# Nanobody designs against a bacterial HTH cro/C1-type domain-containing protein

Target, the HTH cro/C1-type domain-containing protein: MKSLPNIHPGEVLLEEFIVPLGISQNALARATGVPPRRINEIVLGKRSVTADTAVRLAAALGTSERFWLGLQADYDLEEAHRALGPAVDRIARIAA

Starting nanobody, numbered sequentially along the chain: EVQLVESGGGLVQPGGSLRLSCTTSTSIFDLHAVGWYRQAPGKQRELVASIFGKTYILYADSMKGRFTISRDNARNTVFLEMNNLTTEDTAVYYCNARRYRTREKAERYWGQGTQVTVSS

Folding the sequences together gives this model.
Amino acid sequence: MKSLPNIHPGEVLLEEFIVPLGISQNALARATGVPPRRINEIVLGKRSVTADTAVRLAAALGTSERFWLGLQADYDLEEAHRALGPAVDRIARIAA
Amino acid sequence: EVQLVESGGGLVQPGGSLRLSCTTSTSIFDLHAVGWYRQAPGKQRELVASIFGKTYILYADSMKGRFTISRDNARNTVFLEMNNLTTEDTAVYYCNARRYRTREKAERYWGQGTQVTVSS
């Protein structure tokens, strides 16, 4: 069975905001005050959404800031889990 | 192929409440996002609320504080609780699910819709 691909926040940015709004990546970069390369790399999944970017995207797009940071955290945790695999289950709990 | 079945629409008085349900034909874990859109007569379809991943929720600004989206993963069901309804909330409400694909257009699945009418 195919596993579900891990969602980079850039996929959500592109498919749920940029495309439906009919705006360019350059227009979003201008609206958020960031270099266009930052928007492009996020959309391509090559760049993480930082707190600075999350604040700017939330302001421009009408989301919460935690929406973007949460998507990024879920992405990073899933990547870490895929890399660790069963090894995480063997980590012993530290006794209180 | 994902099939979505909505229920819970109907006629309600202003100030009233409704709970919409959407059952998916596949596990919720096979979907990146599930949510609700609506389309009023003569208007474009608009987002109401959507859950992304496990816990991240987006609400349209106009629904803040009145609508709550939730899900029951064991039953593959998504809910929209709507409170303090006004005539401006009259619309067909659609369940929508999405699977994103790297470098390809996202797969989007729609239910047939359920009518919500707010009238005295």
């Amino acid at each position: 069975m195919k596993s579900l691909p891990n969602i980079h926040p850039g996929e959500v940015l592109l498919e749920e905001f940029i495309v439906p709004l009919g705006i360019s990546q350059n227009a979003l970069a201008r609206a958020t005050g960031v270099p266009p390369r930052r928007i492009n790399e996020i959309v391509l999944g090559k760049r993480s959404v930082t707190a600075d970017t999350a604040v700017r995207l939330a302001a421009a797009l009408g989301t919460s800031e935690r929406f973007w940071l949460g998507l990024q955290a879920d992405y990073d945790l899933e990547e870490a889990h895929r890399a660790l695999g069963p090894a995480v289950d063997r980590i012993a709990r530290i006794a209180a | 192929e994902v099939q979505l079945v909505e229920s819970g629409g109907g006629l309600v008085q202003p100030g009233g409440s409704l709970r919409l349900s959407c059952t998916t034909s596949t596990s919720i874990f096979d979907l990146h996002a599930v949510g609700w859109y609506r389309q009023a007569p003569g208007k474009q379809r608009e987002l109401v609320a959507s859950i992304f991943g496990k816990t991240y929720i987006l609400y349209a600004d106009s629904m803040k504080g009145r609508f709550t989206i939730s899900r029951d993963n064991a039953r593959n069901t998504v809910f929209l609780e709507m409170n303090n309804l006004t005539t401006e909330d009259t619309a067909v409400y659609y369940c929508n699910a999405r699977r994103y694909r790297t470098r390809e257009k996202a797969e989007r699945y729609w239910g047939q819709g359920t009518q919500v009418t707010v009238s005295s």

Every structure described here, and every gain, loss or tie in binding, is a computational estimate rather than a measurement.

## CDR2 and its neighbouring loops

The first design changes the binder by Phe52His+Tyr100Gln, and the predicted verdict is strongly destabilizing for binding. Originally, Phe52 in CDR2 lies against target Val12, Glu16 and Phe67. Tyr100 in CDR3 covers target Ile7, Glu11, Val12, Glu15 and Glu16, and hydrogen-bonds to Glu16. The variant has no reliable modelled pose, perhaps because its more polar side chains suit these partly hydrophobic surfaces poorly.

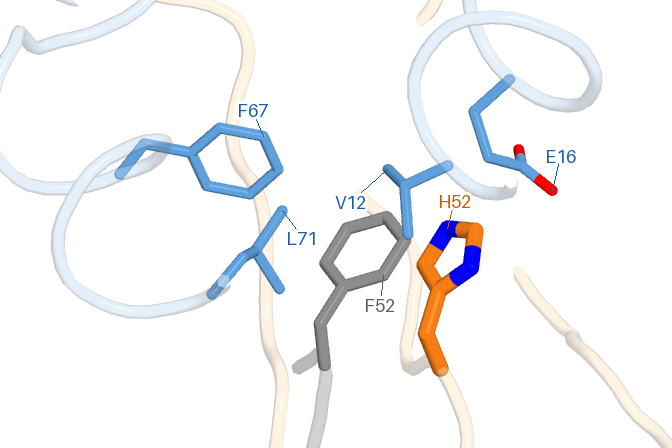
Phe52His beside target Val12, Glu16, Phe67 and Leu71, with the old side chain gray, the new one orange and target residues blue. Only one of the repeated predictions is pictured each time, with dashes for its possible hydrogen bonds; the description keeps to bonds found in a majority of the models.

Asp30Leu+Tyr56Trp renders the binder much more potent in prediction. Tyr56 rests on target Phe67, Gly70, Leu71 and Asp74, hydrogen-bonding to Asp74 and the Gly70 backbone. Trp56 gives up the backbone bond but keeps the one to Asp74 and reaches target Arg66. Position 30 in CDR1 only grazes the target before and after. The broader indole ring is the likelier contributor, though neither substitution is tested alone. This becomes the working design.

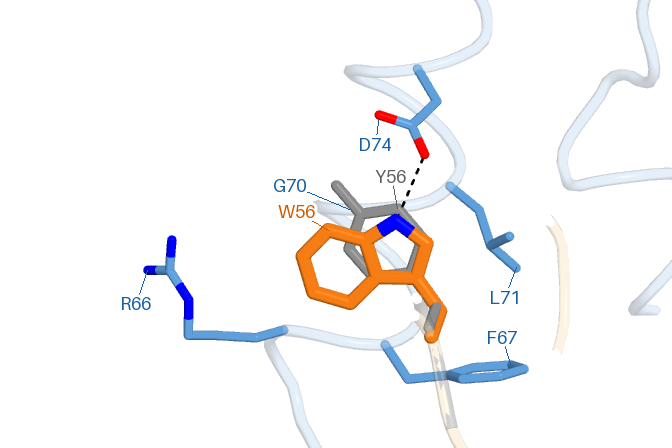
Tyr56Trp with target Arg66, Phe67, Gly70, Leu71 and Asp74.

The computed consequence of Thr102Arg+Glu104Gly is essentially preserved binding. The original CDR3 residues only brush target Glu11 and Glu15, respectively. Gly104 stays marginal, while Arg102 comes near the like charge of target Arg82. These positions appear peripheral, and the pair is not carried forward.

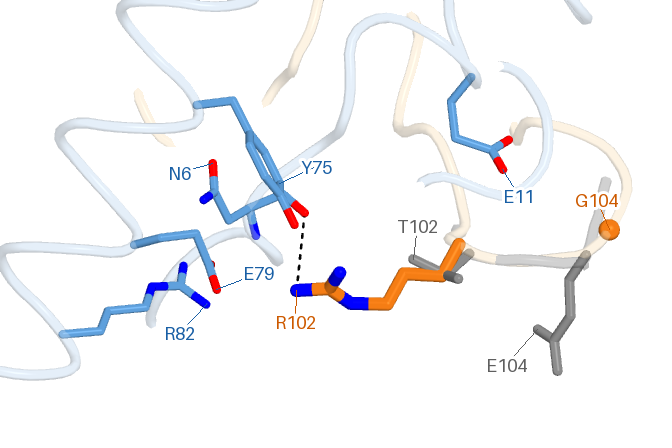
Thr102Arg+Glu104Gly with target Asn6, Glu11, Tyr75, Glu79 and Arg82.

For Leu58Gly, predicted affinity falls steeply from the working design. Leu58 in CDR2 sits against target Phe17, Thr63 and Phe67, whereas glycine holds no lasting contact. The binder shifts, and its Trp56 loses its packing against target Arg66, Phe67 and Gly70. The leucine thus seems both to cover a hydrophobic patch and to keep the nearby tryptophan seated.

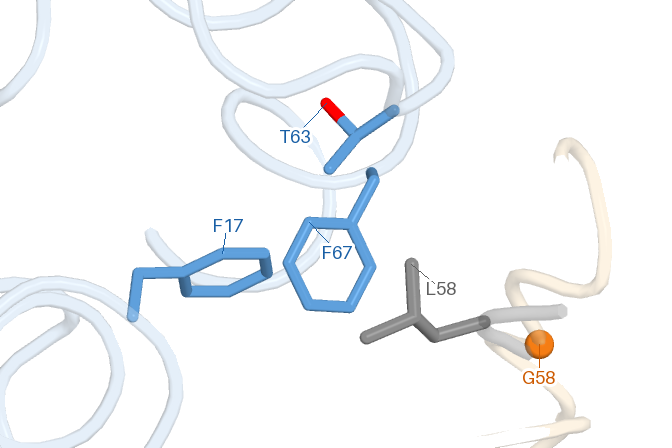
Leu58Gly with target Phe17, Thr63 and Phe67.

## Tyr100 and the surrounding loops

Phe52Thr+Tyr100Phe is predicted to be strongly destabilizing for binding, and no dependable pose emerges. Threonine offers much less surface than Phe52 to target Val12 and Phe67. Phenylalanine retains the ring at 100 but lacks the hydroxyl that can bond to target Glu16. Either loss could be responsible.

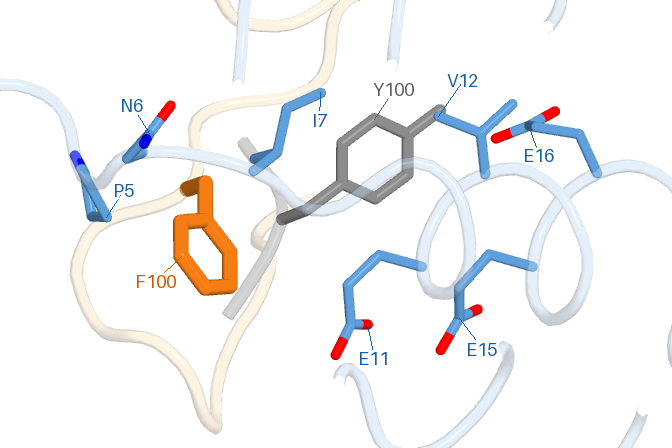
Tyr100Phe, laid onto the earlier design's pose, with target Pro5, Asn6, Ile7, Glu11, Val12, Glu15 and Glu16.

Ile57Thr+Tyr100Met leaves the binder far less potent in the model, again without a trustworthy pose. Ile57 only skims target Phe67, so suspicion falls on methionine, which has neither the flat ring nor the hydroxyl of Tyr100. An effect of Thr57 on the shape of CDR2 remains possible.

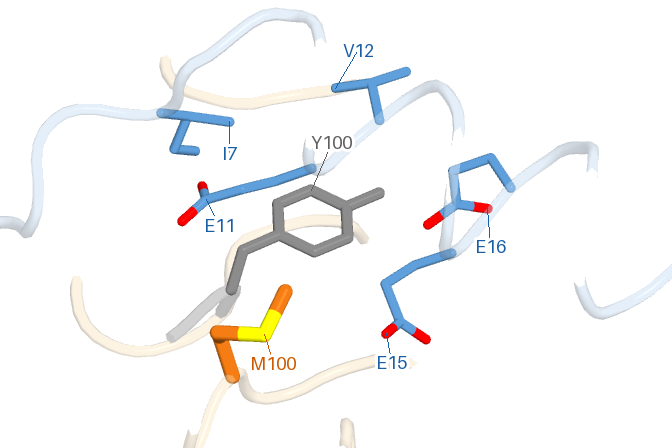
Tyr100Met with target Ile7, Glu11, Val12, Glu15 and Glu16.

The expected consequence of Tyr100Phe+Arg108Leu is greatly weakened binding. In the working design, Arg108 in CDR3 forms salt bridges with target Glu15 and Glu16 and hydrogen-bonds to the Glu15 backbone. The pair strips both a positive charge and a hydroxyl from the face meeting these acids, which may be why the variant cannot be placed with confidence.

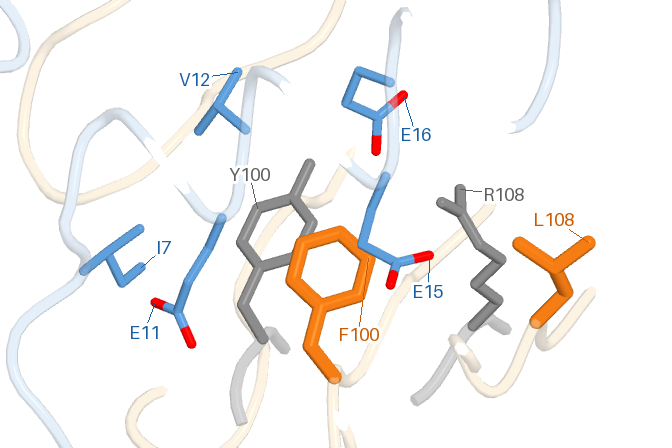
Tyr100Phe+Arg108Leu with target Ile7, Glu11, Val12, Glu15 and Glu16.

With Leu31Asn, computed affinity drops far below the working design, and the pose becomes uncertain. Leu31 has only a glancing contact with target Leu4, so the contacts do not explain the drop. A hydrophobic side chain here may help organize CDR1.

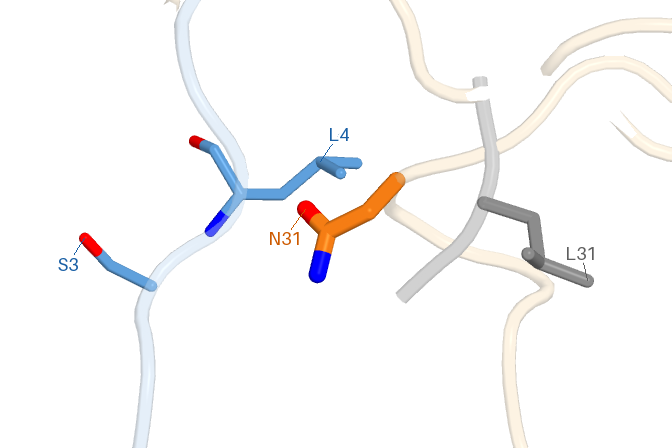
Leu31Asn, laid onto the earlier design's pose, with target Ser3 and Leu4.

For Tyr100Met+Arg108Tyr, the modelled verdict is severely destabilizing for binding, with no convincing pose. Tyrosine at 108 can donate a hydrogen bond but cannot replace arginine's charge beside target Glu15 and Glu16. Methionine also removes the ring that covers target Ile7 and Val12, so the two effects cannot be separated.

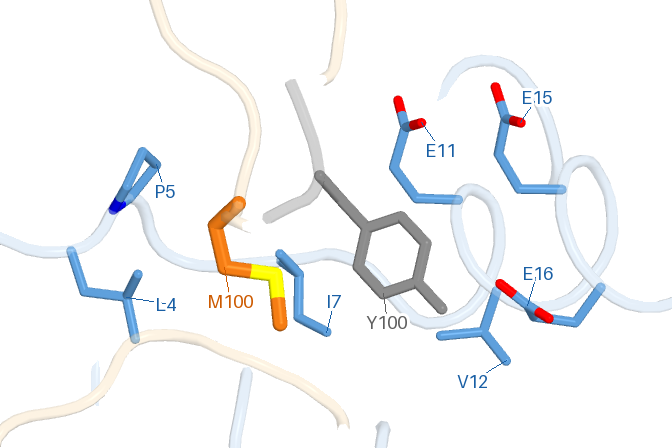
Tyr100Met, laid onto the earlier design's pose, with target Leu4, Pro5, Ile7, Glu11, Val12, Glu15 and Glu16.

## The CDR3 tip, CDR1 and position 56

Arg101Leu+Arg103Lys renders the binder less potent in prediction. Arg101 hardly meets target Glu11, while Arg103 bonds to that residue through its own backbone. Leu101 now rests on target Pro5, and Lys103 makes a salt bridge with Glu11, bonds to the target's Val43 backbone and touches its Leu44. Binder Lys54 also gains contact with target Asp74. However, binder Tyr100 and Ala106 lose their packing on target Glu16 and Glu15, respectively, which may outweigh the additions.

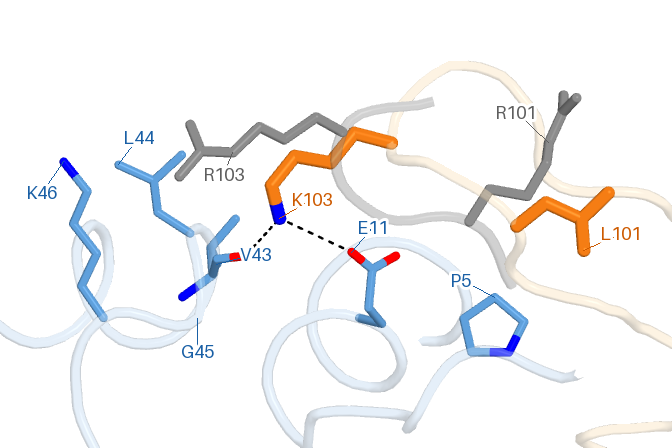
Arg101Leu+Arg103Lys with target Pro5, Glu11, Val43, Leu44, Gly45 and Lys46.

The predicted consequence of His32Asn+Lys54Arg is much weaker binding. His32 in CDR1 nestles against target Leu4, Pro5 and Ile7 and hydrogen-bonds to the Pro5 backbone. The smaller asparagine keeps Leu4 and Ile7 but loses Pro5 altogether. Lys54 only brushes target Asp74, and Arg54 finds no stable partner. Losing the histidine's fit is the more plausible cause, though it is not isolated.

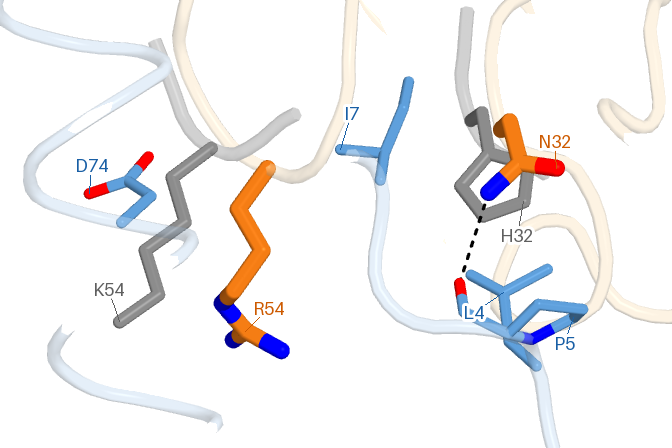
His32Asn+Lys54Arg with target Leu4, Pro5, Ile7 and Asp74.

Under Trp56Leu+Tyr100Val, expected affinity declines sharply from the working design, and no reliable pose is found. Trp56 spans the target helix from Arg66 to Leu71 and bonds to Asp74, while Tyr100 bonds to target Glu16. The smaller aliphatic side chains can make neither bond, suggesting that hydrophobicity alone is insufficient for this pair of positions.

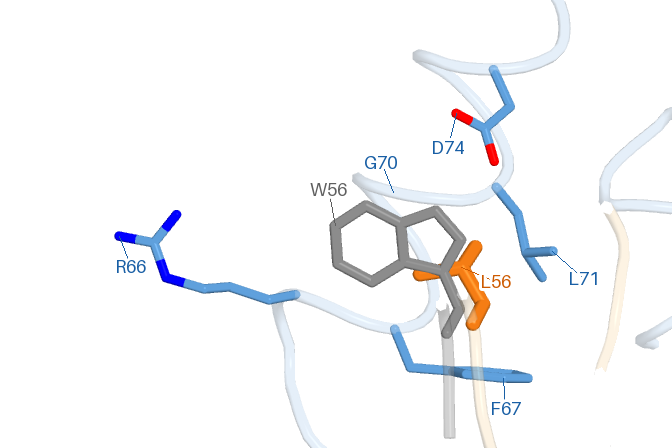
Trp56Leu with target Arg66, Phe67, Gly70, Leu71 and Asp74.

## CDR2 along the target's helices

Gly53Asn is predicted to be stabilizing for binding. Gly53 has no persistent contact with the target, whereas Asn53 hydrogen-bonds to target Asp74, already a partner of binder Trp56. The backbone of binder Ala106 also gains a bond to target Glu15. An amide donor beside a carboxylate is a reasonable source of the gain, and this variant becomes the working design.

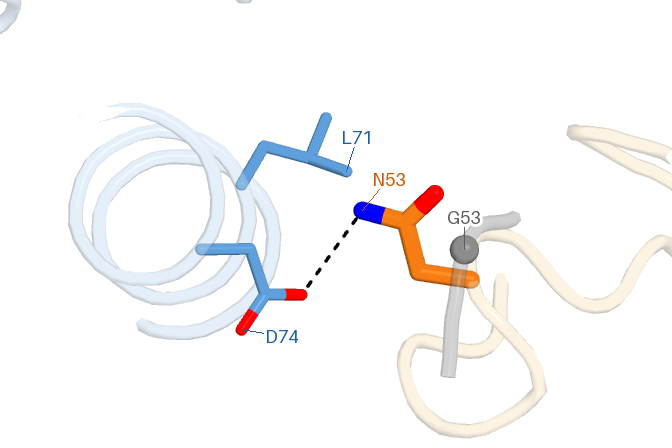
Gly53Asn with target Leu71 and Asp74.

Trp56Phe+Leu58Met makes the binder far less potent in the model. Phe56 touches target Phe67, Gly70 and Asp74 but loses Arg66 and, having no donor, the hydrogen bond to Asp74. Met58 keeps target Phe17 but lets go of Thr63 and Phe67. The binder's framework Tyr37 also loses its bond to target Glu16. Even conservative substitutions appear to loosen this surface when combined.

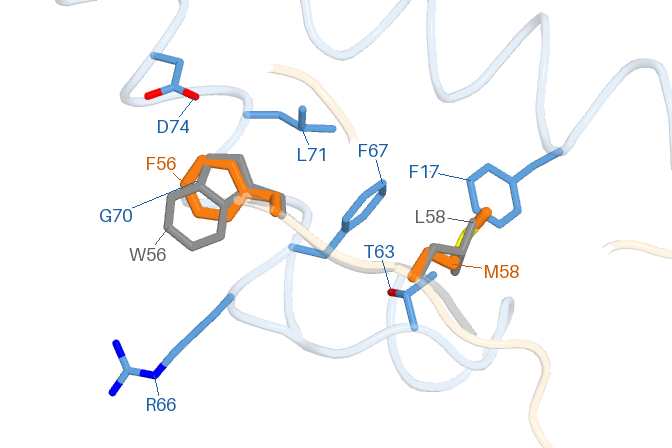
Trp56Phe+Leu58Met with target Phe17, Thr63, Arg66, Phe67, Gly70, Leu71 and Asp74.

The computed consequence of Asn53Leu+Arg101Thr is weakened binding. Leu53 trades the hydrogen bond to target Asp74 for contact with target Ile7, while position 101 stays marginal. In CDR3, Arg99 gains target Met1 and Tyr100 exchanges target Val12 for Glu11. The backbone bonds from binder Arg103 and Ala106 to target Glu11 and Glu15 disappear. The added packing apparently fails to repay the lost hydrogen bonds.

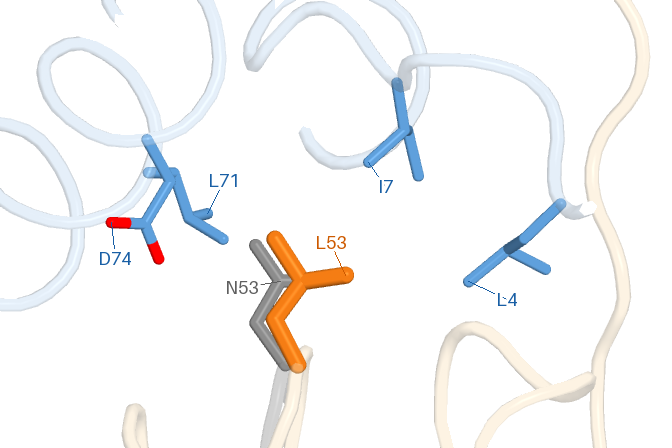
Asn53Leu with target Leu4, Ile7, Leu71 and Asp74.

For Phe52Met+Arg108Asp, predicted affinity falls far below the working design, and the binder has no well-defined pose. Aspartate would put a negative charge where Arg108 pairs with target Glu15 and Glu16, so repulsion is likely. Methionine also replaces the rigid ring beside target Val12 and Phe67 with a flexible chain, which may add to the loss.

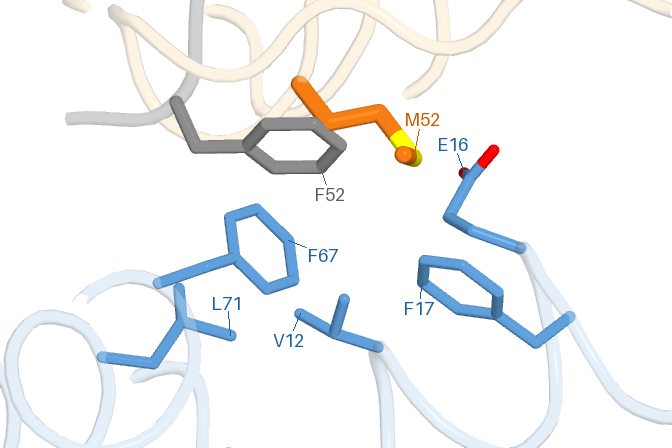
Phe52Met with target Val12, Glu16, Phe17, Phe67 and Leu71.

Phe52Ile alone is computed to be strongly destabilizing for binding. Isoleucine touches the same target residues, Val12, Glu16 and Phe67, but the surroundings change. Binder Asn53 and Tyr100 gain target Ile7 and Glu11, respectively. Meanwhile binder Tyr37 loses its bond to target Glu16, Leu58 leaves target Thr63, and the Arg103 backbone releases target Glu11. The shape of the phenyl ring seems to matter, consistent with the losses in every design that replaces it.

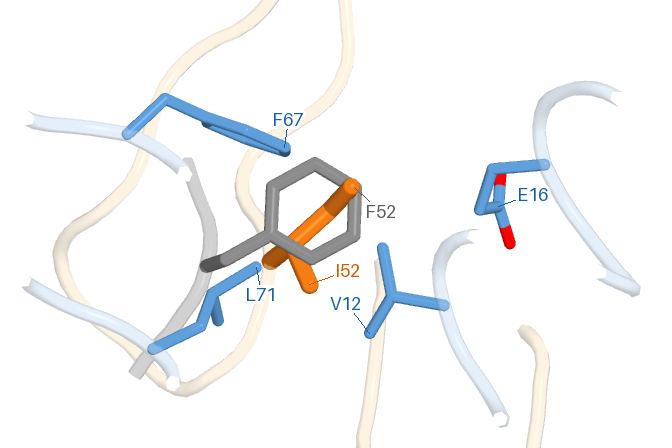
Phe52Ile with target Val12, Glu16, Phe67 and Leu71.

## CDR1 near the target's N-terminus

Phe29Tyr+Leu31Phe renders the binder more potent in prediction. Both positions only graze target Leu4 before and after, and the new contact is elsewhere, between binder Arg99 and target Met1. Direct contacts explain little here. The rings may adjust CDR1, and hydrophobic Phe31 fits the reading of Leu31Asn, but neither substitution can be credited alone. The pair is carried forward.

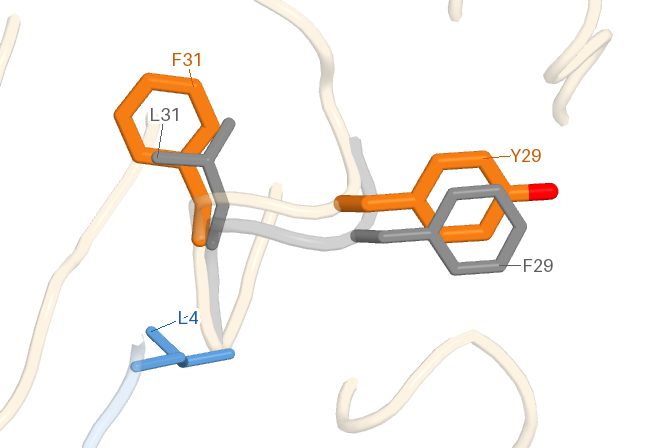
Phe29Tyr+Leu31Phe with target Leu4.

## What the target wants from a binder

The best design overall carries Phe29Tyr+Asp30Leu+Leu31Phe+Gly53Asn+Tyr56Trp. It is predicted to bind far better than the starting nanobody, with a confidently modelled interface.

Final sequence: EVQLVESGGGLVQPGGSLRLSCTTSTSIYLFHAVGWYRQAPGKQRELVASIFNKTWILYADSMKGRFTISRDNARNTVFLEMNNLTTEDTAVYYCNARRYRTREKAERYWGQGTQVTVSS

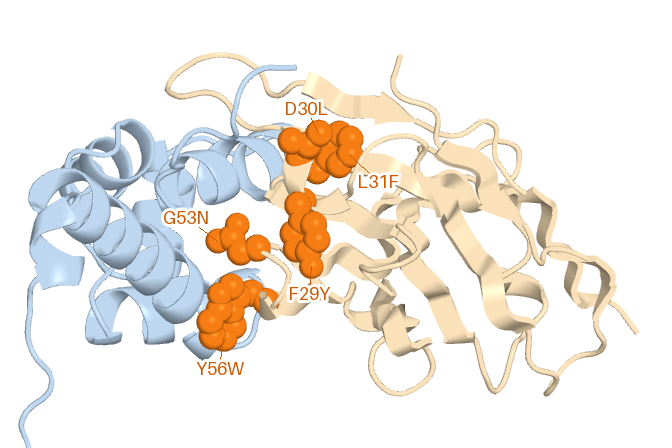
The whole final complex, with the target pale blue, the binder pale orange and the side chains that differ from the start as orange spheres.

The predictions favor well-fitted hydrophobic side chains around target Phe67. The binder supplies phenylalanine at 52, also meeting target Val12, and leucine at 58, reaching target Phe17 and Thr63. Single substitutions support both choices. Tryptophan at 56 covers the adjoining helix surface and bonds to target Asp74, which also favors a polar donor such as asparagine at 53.

Around target Glu15 and Glu16, the predictions favor donors and positive charge, provided by binder Tyr37, Arg98, Tyr100 and Arg108. Every design replacing Tyr100 or Arg108 fares far worse, though always with a second substitution present. Near the target's N-terminus, they favor histidine at 32 for its bond to the Pro5 backbone, and a hydrophobic residue at 31. Positions 102 and 104 appear more tolerant.

The modelled results argue against replacing the rings at 52, 56 and 100 with smaller or aliphatic side chains, emptying position 58, or removing the positive charge at 108. They also discourage adding contacts at the CDR3 tip when these come at the expense of the existing packing on target Glu15 and Glu16.